# PaaI thioesterase minibinder: mutation notes

The target is the acyl-coenzyme A thioesterase PaaI, an enzyme that hydrolyses acyl-CoA thioesters. The binder is a 71-residue minibinder. Everything here, poses and outcomes alike, is computed by structure prediction; none of it has been measured.

Target sequence: MMQHDGFSKWLGIEIIEIKEGYSKIKMKIRAEMVNGFGIIHGGIAFSLADSAFAFACNNRNVLSVALDTSINFIKPIHIGDELTAEAKELHNGKSTGLYHISISNQNNHEVAVFKGLCYRTDKKLIEK

Starting design: GEEEEIDEMVELILEASEEFRKRMEEYFKEVAKNGPNVSEKEKEFRDAFAKLRKYQKELLELLQRQARRRQ

Structure prediction before any mutation:
């Protein structure tokens, strides 16, 4: 998951904090993010959580890829909401990592929960 | 070899992930402009997601087989 890809830019993802096994990012829900029925597509929340997951699992300069992800939507998301995704490492194994991502709104209500399992390769993310 | 197969699956996952994100971006841009292709773009990103999930599952199974052989 790349921080600078066109989709991350379109979402308006802003990084609050990244550290070992942890990330905190945010975005705002805009009017153009609703479908033709006025409903925020669940893929918005998924993509925010997945980005937080990728930041958390890749912050050791070791290329890591997702093996399994799941998301549960708890509360509705509305236009104008400011969503914060916070990723925390539940387990740090030699070859795998497990992460919990909570998405909350501007009122500190949890709107979605995401869990991700990653595989840690032997390759560096950055070769300099 | 098993290690080469793992490396190949990692590459497939990376490519599928990039494709999935590209298809999602195209979908949401179509939605935002009220374009005529929203349903088609939605199918495209869902198909890309399914392919990504398939490769992720295959890698997980491969890693589990490798772990059992070392017991």
């Amino acid at each position: 998951m790349m921080q600078h890809d066109g989709f991350s830019k379109w979402l308006g993802i802003e990084i609050i904090e990244i550290k070992e096994g942890y990330s905190k990012i945010k975005m705002k829900i805009r009017a153009e993010m609703v479908n033709g029925f006025g409903i925020i597509h669940g893929g918005i929340a998924f993509s925010l959580a997945d980005s937080a997951f990728a930041f958390a699992c890749n912050n050791r300069n070791v290329l890591s890829v997702a093996l399994d992800t799941s998301i549960n939507f708890i509360k509705p998301i509305h236009i104008g909401d400011e969503l914060t995704a916070e990723a925390k490492e539940l387990h740090n194994g030699k070859s795998t990592g497990l992460y919990h991502i909570s998405i909350s709104n501007q009122n500190n209500h949890e709107v979605a929960v995401f869990k991700g399992l990653c595989y840690r390769t032997d390759k560096k993310l950055i070769e300099k | 070899g098993e290690e080469e197969e793992i490396d190949e699956m990692v590459e497939l996952i990376l490519e599928a992930s990039e494709e999935f994100r590209k298809r999602m971006e195209e979908y949401f841009k179509e939605v935002a402009k009220n374009g005529p292709n929203v349903s088609e773009k939605e199918k495209e990103f869902r198909d890309a997601f399914a392919k990504l999930r398939k490769y992720q599952k295959e890698l997980l199974e491969l890693l589990q087989r490798q772990a059992r052989r070392r017991q």

## The starting design and how it sits

The binder places two helices against the target. On helix 1, I6, V10, I13 and L14 cover a greasy strand surface around the target's L63, V65 and Y119. Further along, R21 pairs with the target's D5 and hydrogen-bonds to S8. M24, E25 and F28 then gather around the target's F7, with F28 also reaching W10, H41 and I44. A32, near the end of the helix, touches the target's E32.

Helix 2 adds F45 on the target's H41, F49 on F46, and L59 and L63 on L67. It also brings two polar contacts: R53 forms a salt bridge with D68, and Q56 hydrogen-bonds to the backbone of A66.

Each trial below changes the working design, which is replaced only when a variant is predicted to be better.

## Trial 1: R21E

For the R21E variant, predicted affinity for the target falls relative to the working design, which stays as it is. R21 sits mid-helix 1, where its positive charge meets the target's D5 and it also hydrogen-bonds to S8. Glutamate loses both contacts and brings a negative charge close to the target's D50. Repulsion in an already acidic patch is the likely reason.

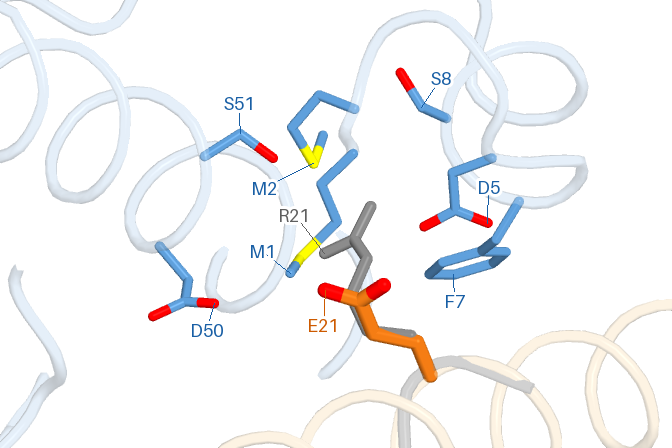
R21E in close-up, with the old side chain gray, the new one orange and the target's residues, including D5, S8 and D50, blue. Dashes in these pictures mark polar contacts in a single prediction; the description keeps to bonds found in a majority of the models.

## Trial 2: E3K

E3K probably makes no difference to binding, and the working design is kept. E3 lies near the start of helix 1 and has no steady contact with the target. Lysine there forms a salt bridge with the target's D122, and R21 gains a hydrogen bond to the target's Q3. The opposite charges match, but a pairing at the rim of an interface may be worth little.

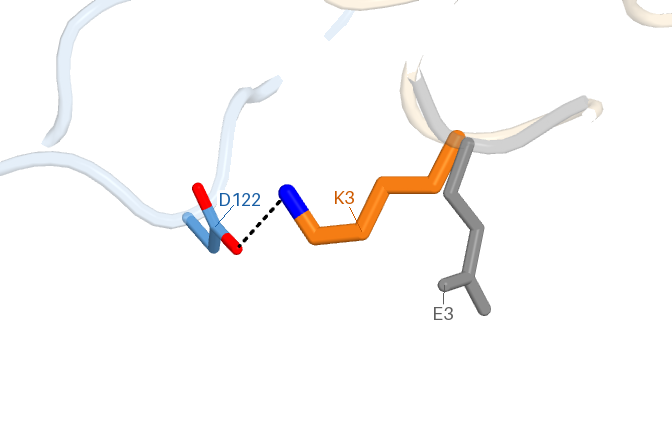
E3K in close-up, with the target's D122.

## Trial 3: E25V

Once E25V is introduced, the predicted interaction between this binder and the target weakens, so the mutation is not carried forward. E25 packs on the target's G6 and F7 and hydrogen-bonds to the backbone of F7. Valine keeps F7 and touches W10, but cannot make that hydrogen bond. R21 also loses its bond to S8, and F28 its packing on F7. Valine's small greasy surface may be too little to repay the lost polar contact.

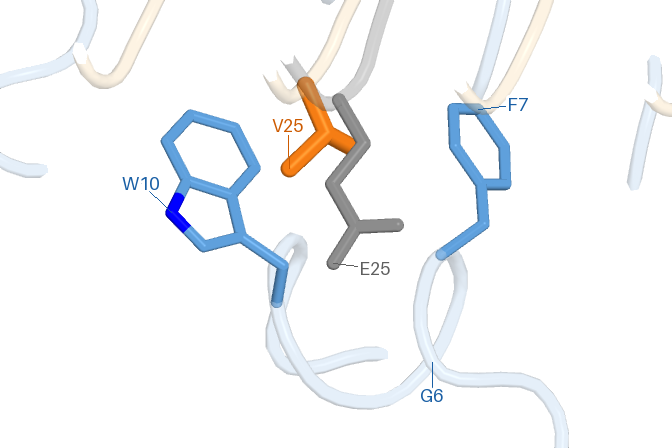
E25V in close-up, with the target's G6, F7 and W10.

## Trial 4: V31Y

For the V31Y variant, predicted affinity stays level with that of the working design, which is retained. V31 is near the end of helix 1, only grazing the target's E32, V34 and N35. Tyrosine packs on V34 and N35 and hydrogen-bonds to the backbone of N35. Meanwhile, the binder's F20 loses its contact with the target's F46, which may offset part of the gain.

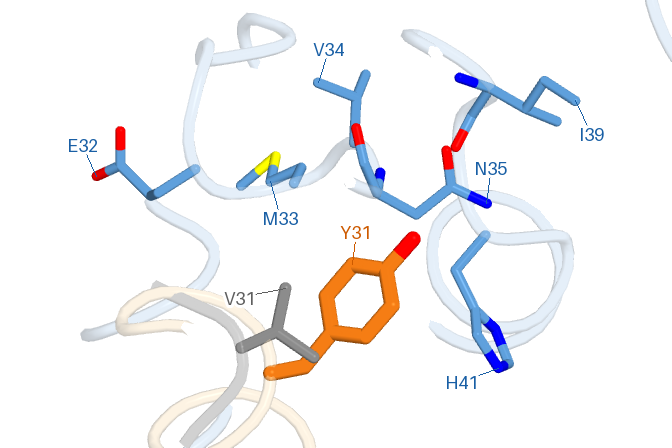
V31Y in close-up, with the target's E32, V34, N35, I39 and H41 among the residues shown.

## Trial 5: M24F

M24F probably makes no difference to binding, and the working design is unchanged. M24 packs on the target's F7 and G43. Phenylalanine keeps both and adds H41, while F28 picks up M33. Against that, F20 lets go of F46, K29 of W10 and A32 of E32. The larger ring seems to trade contacts rather than add to them.

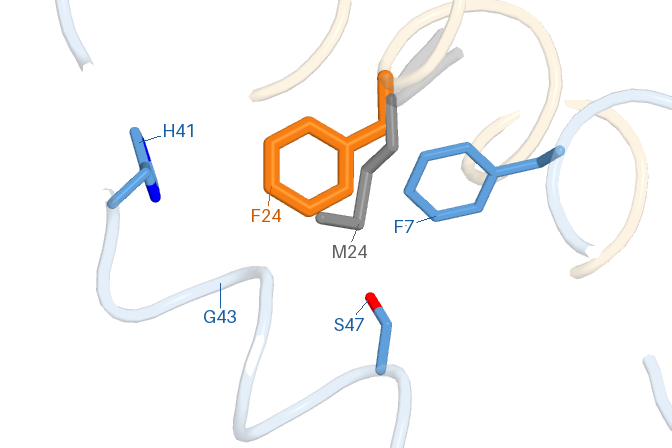
M24F in close-up, with the target's F7, H41, G43 and S47.

## Trial 6: Q56G/K57R

Once Q56G/K57R is introduced, the predicted interaction between this binder and the target weakens, and the working design stays. Both positions are on helix 2. Q56 packs on the target's A66 and L67 and hydrogen-bonds to the backbone of A66; glycine has no side chain to do either. K57 is only at the edge of L67, and arginine changes little there. L60 gains packing on L67 and L117. The lost glutamine contacts are a plausible cause, though this trial cannot separate the two mutations.

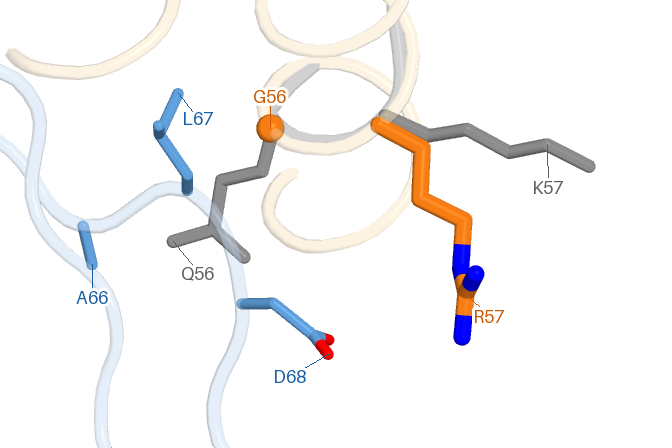
Q56G/K57R in close-up, with the target's A66, L67 and D68.

## Trial 7: V31W

For the V31W variant, predicted affinity remains level with that of the working design, which carries on unchanged. Where V31 has only glancing contacts, tryptophan packs on the target's N35 and H41. It gains aromatic surface but forms no hydrogen bond here. Extra size alone does not appear to be enough at this position.

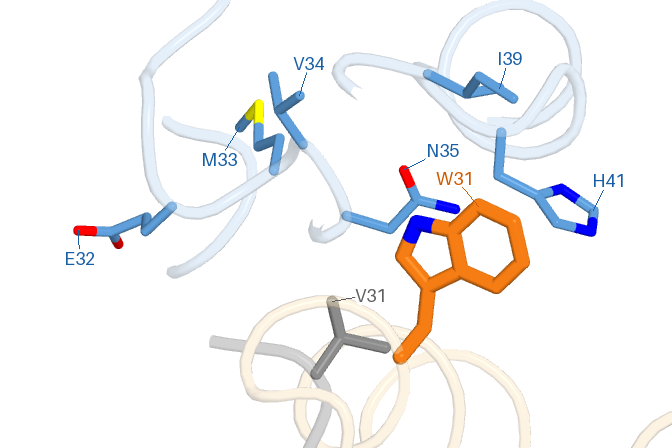
V31W in close-up, with the target's E32, V34, N35, I39 and H41 among the residues shown.

## Trial 8: F28E/L60P

F28E/L60P probably impairs binding, and by a large margin; the working design is kept. F28 is buried among the target's F7, W10, H41 and I44, while L60, on helix 2, lies at the fringe of L67 and L117. With both changes, the prediction no longer settles on a reliable placement for the binder. Glutamate puts a charge where a greasy ring was, and proline tends to break helices. Either could be responsible, and the trial does not say which.

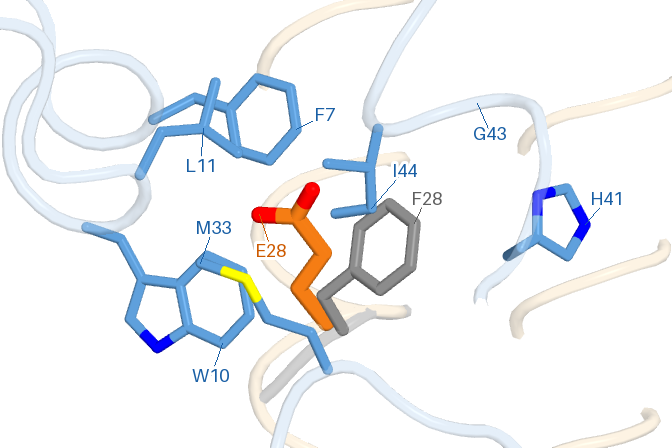
F28E, laid onto the earlier design's pose, with the target's F7, W10, H41 and I44 among the residues shown.

## Trial 9: V31Y/A32G

Once V31Y/A32G is introduced, the predicted interaction between this binder and the target strengthens, and this variant becomes the working design. Y31 now packs on the target's V34, N35, I39 and H41, with hydrogen bonds to N35 and to the backbone of I39. G32 gives up the packing that A32 had on the target's E32. V31Y alone was level, so the gain appears with the pair. Glycine's smaller size may leave the tyrosine more room, but A32G is never tested by itself.

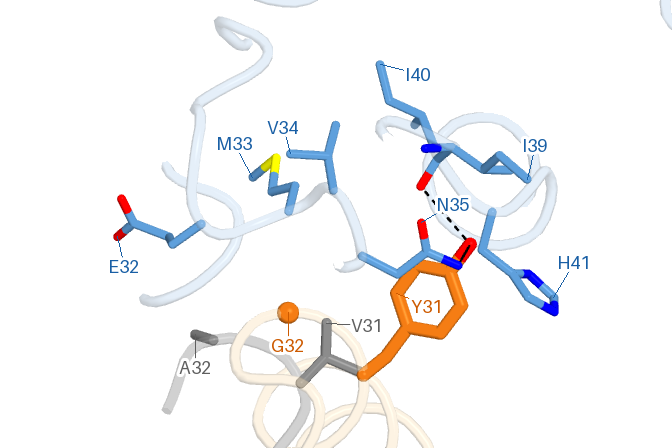
V31Y/A32G in close-up, with the target's E32, V34, N35, I39 and H41 among the residues shown.

## Trial 10: M24S

For the M24S variant, predicted affinity rises relative to the working design, and the mutation is carried forward. Serine is much smaller than methionine and keeps the packing on the target's F7 but not on G43. E25 gains W10, while Y31 loses V34 and Q56 loses its hydrogen bond to the backbone of A66. On balance, these contacts do not explain the improvement.

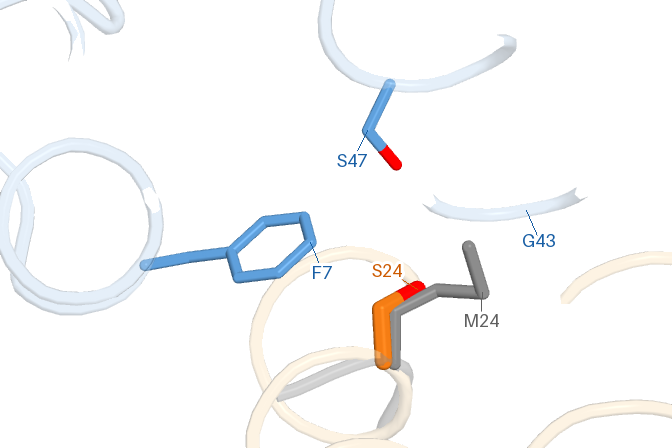
M24S in close-up, with the target's F7, G43 and S47.

## Trial 11: G1S/L52Y

G1S/L52Y probably makes no difference to binding, so the working design stands. G1, in the loop at the start of the chain, has no steady target contact as glycine or as serine. L52, on helix 2, also has none, and tyrosine there only grazes the target's A66. F20 regains its packing on F46. Changes this far from the core of the interface would be expected to matter little.

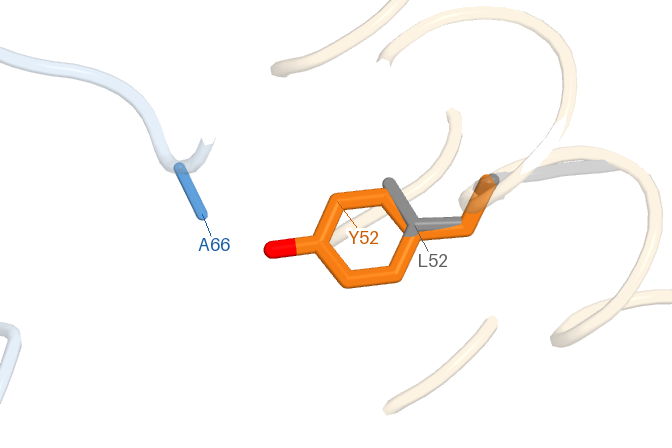
L52Y in close-up, with the target's A66.

## Trial 12: E25L/F45Y

Once E25L/F45Y is introduced, the predicted interaction between this binder and the target persists unaltered, and the working design is kept. L25 still packs on the target's F7 and W10 but loses the hydrogen bond to the backbone of F7. Y45 packs on H41 just as F45 did. Leucine's greasy bulk may make up for the missing polar contact, and tyrosine preserves the aromatic ring at 45.

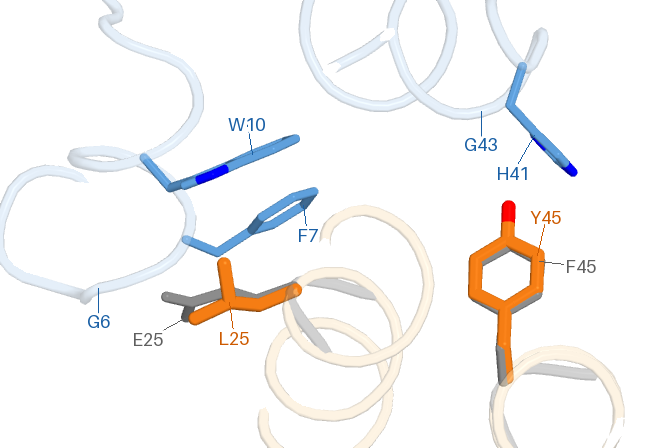
E25L/F45Y in close-up, with the target's F7, W10 and H41 among the residues shown.

## Trial 13: K57R

For the K57R variant, predicted affinity is level with that of the working design, which does not change. K57 only brushes the target's L67, and arginine makes no steady contact at all. The charge is the same and little was at stake, so a neutral result is unsurprising.

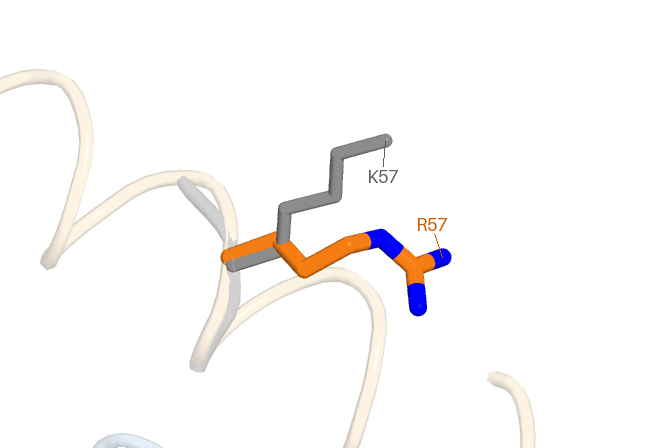
K57R in close-up, with no target residue near enough to be drawn.

## Trial 14: Q56G

Q56G probably makes no difference to binding, and the working design is retained. Q56 packs on the target's A66 and L67, and glycine only skims them. E25 also loses W10, and R53 a hydrogen bond to T69, while F20 regains F46. In the starting design, Q56 also hydrogen-bonded to the backbone of A66. That bond is already absent here, which may be why glycine costs less than it seemed to in Q56G/K57R.

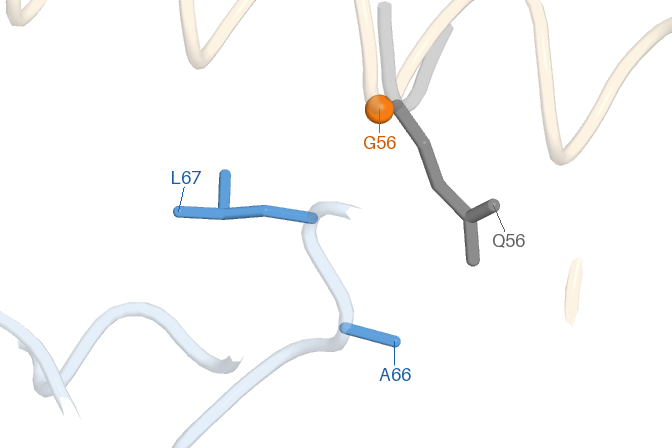
Q56G in close-up, with the target's A66 and L67.

## Trial 15: R21K/L59Y

Once R21K/L59Y is introduced, the predicted interaction between this binder and the target weakens greatly, so the working design stays. K21 keeps the salt bridge with the target's D5 and the packing on F7, but loses M2 and the hydrogen bond to S8. Y59 spreads from L67 onto V65 and Y119, just where V10 loses its own packing. The bulkier tyrosine may be crowding V10, but the two mutations are not separated.

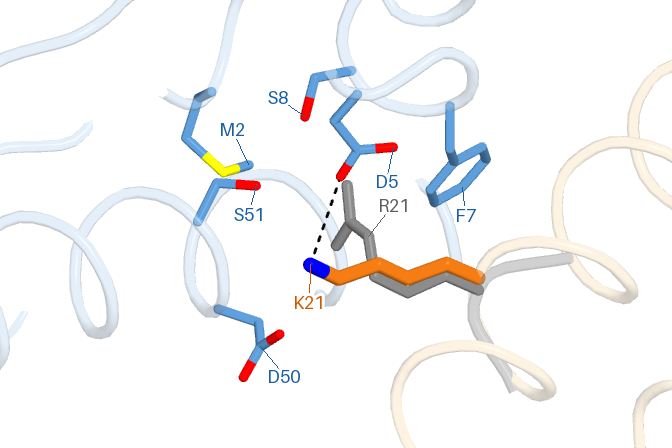
R21K in close-up, with the target's M2, D5, F7, S8 and D50 among the residues shown.

## Trial 16: F45Y/K57R

For the F45Y/K57R variant, predicted affinity holds level with that of the working design, which remains in place. Y45 packs on the target's H41 as phenylalanine did, and R57 has no steady contact. The ring at 45 is retained, so the added hydroxyl seems to be tolerated.

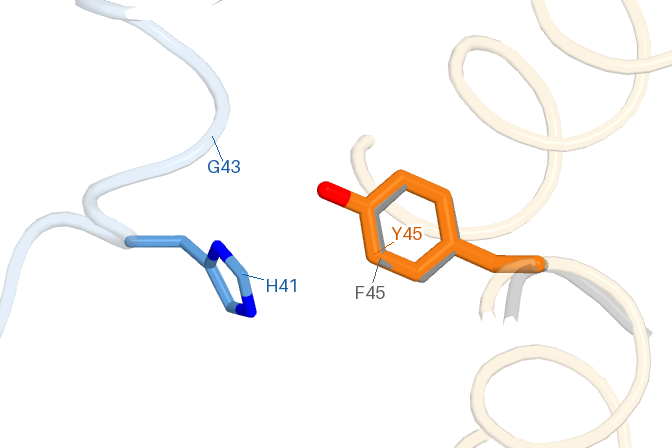
F45Y in close-up, with the target's H41 and G43.

## The final design

The best design is the starting one with M24S/V31Y/A32G, and it is predicted to bind far better than the start.

Final design: GEEEEIDEMVELILEASEEFRKRSEEYFKEYGKNGPNVSEKEKEFRDAFAKLRKYQKELLELLQRQARRRQ

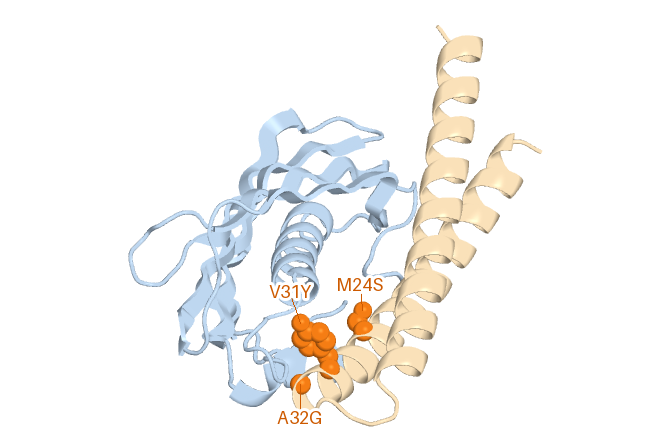
The whole final complex, with the target pale blue, the binder pale orange and the side chains that differ from the start shown as orange spheres.

## What this target wants from a binder

The predictions favor a greasy face on both helices: I6, V10, I13 and L14 on helix 1, and L59 and L63 on helix 2, against the target's V65, L67 and Y119. F28 fills the pocket formed by F7, W10, H41 and I44. A charge there looks risky, though F28E was tried only alongside a helix-breaking proline. Position 59 calls for similar caution, since L59Y failed only in company with R21K.

At 21, the predictions favor arginine, which answers the target's acidic D5 and also reaches S8. A negative charge is best avoided, while lysine remains unresolved. At 25, glutamate or a larger greasy residue such as leucine looks acceptable, but valine does not.

At 31, tyrosine is favored with glycine at 32; without that glycine, neither tyrosine nor tryptophan helped. At 24, small serine is preferred to methionine, while phenylalanine gave no gain in the earlier background. An aromatic ring suits 45, beside the target's H41. Glutamine at 56 seems to matter most when it reaches the backbone of A66. Positions 3 and 57 offer little to gain from a change of charge or shape.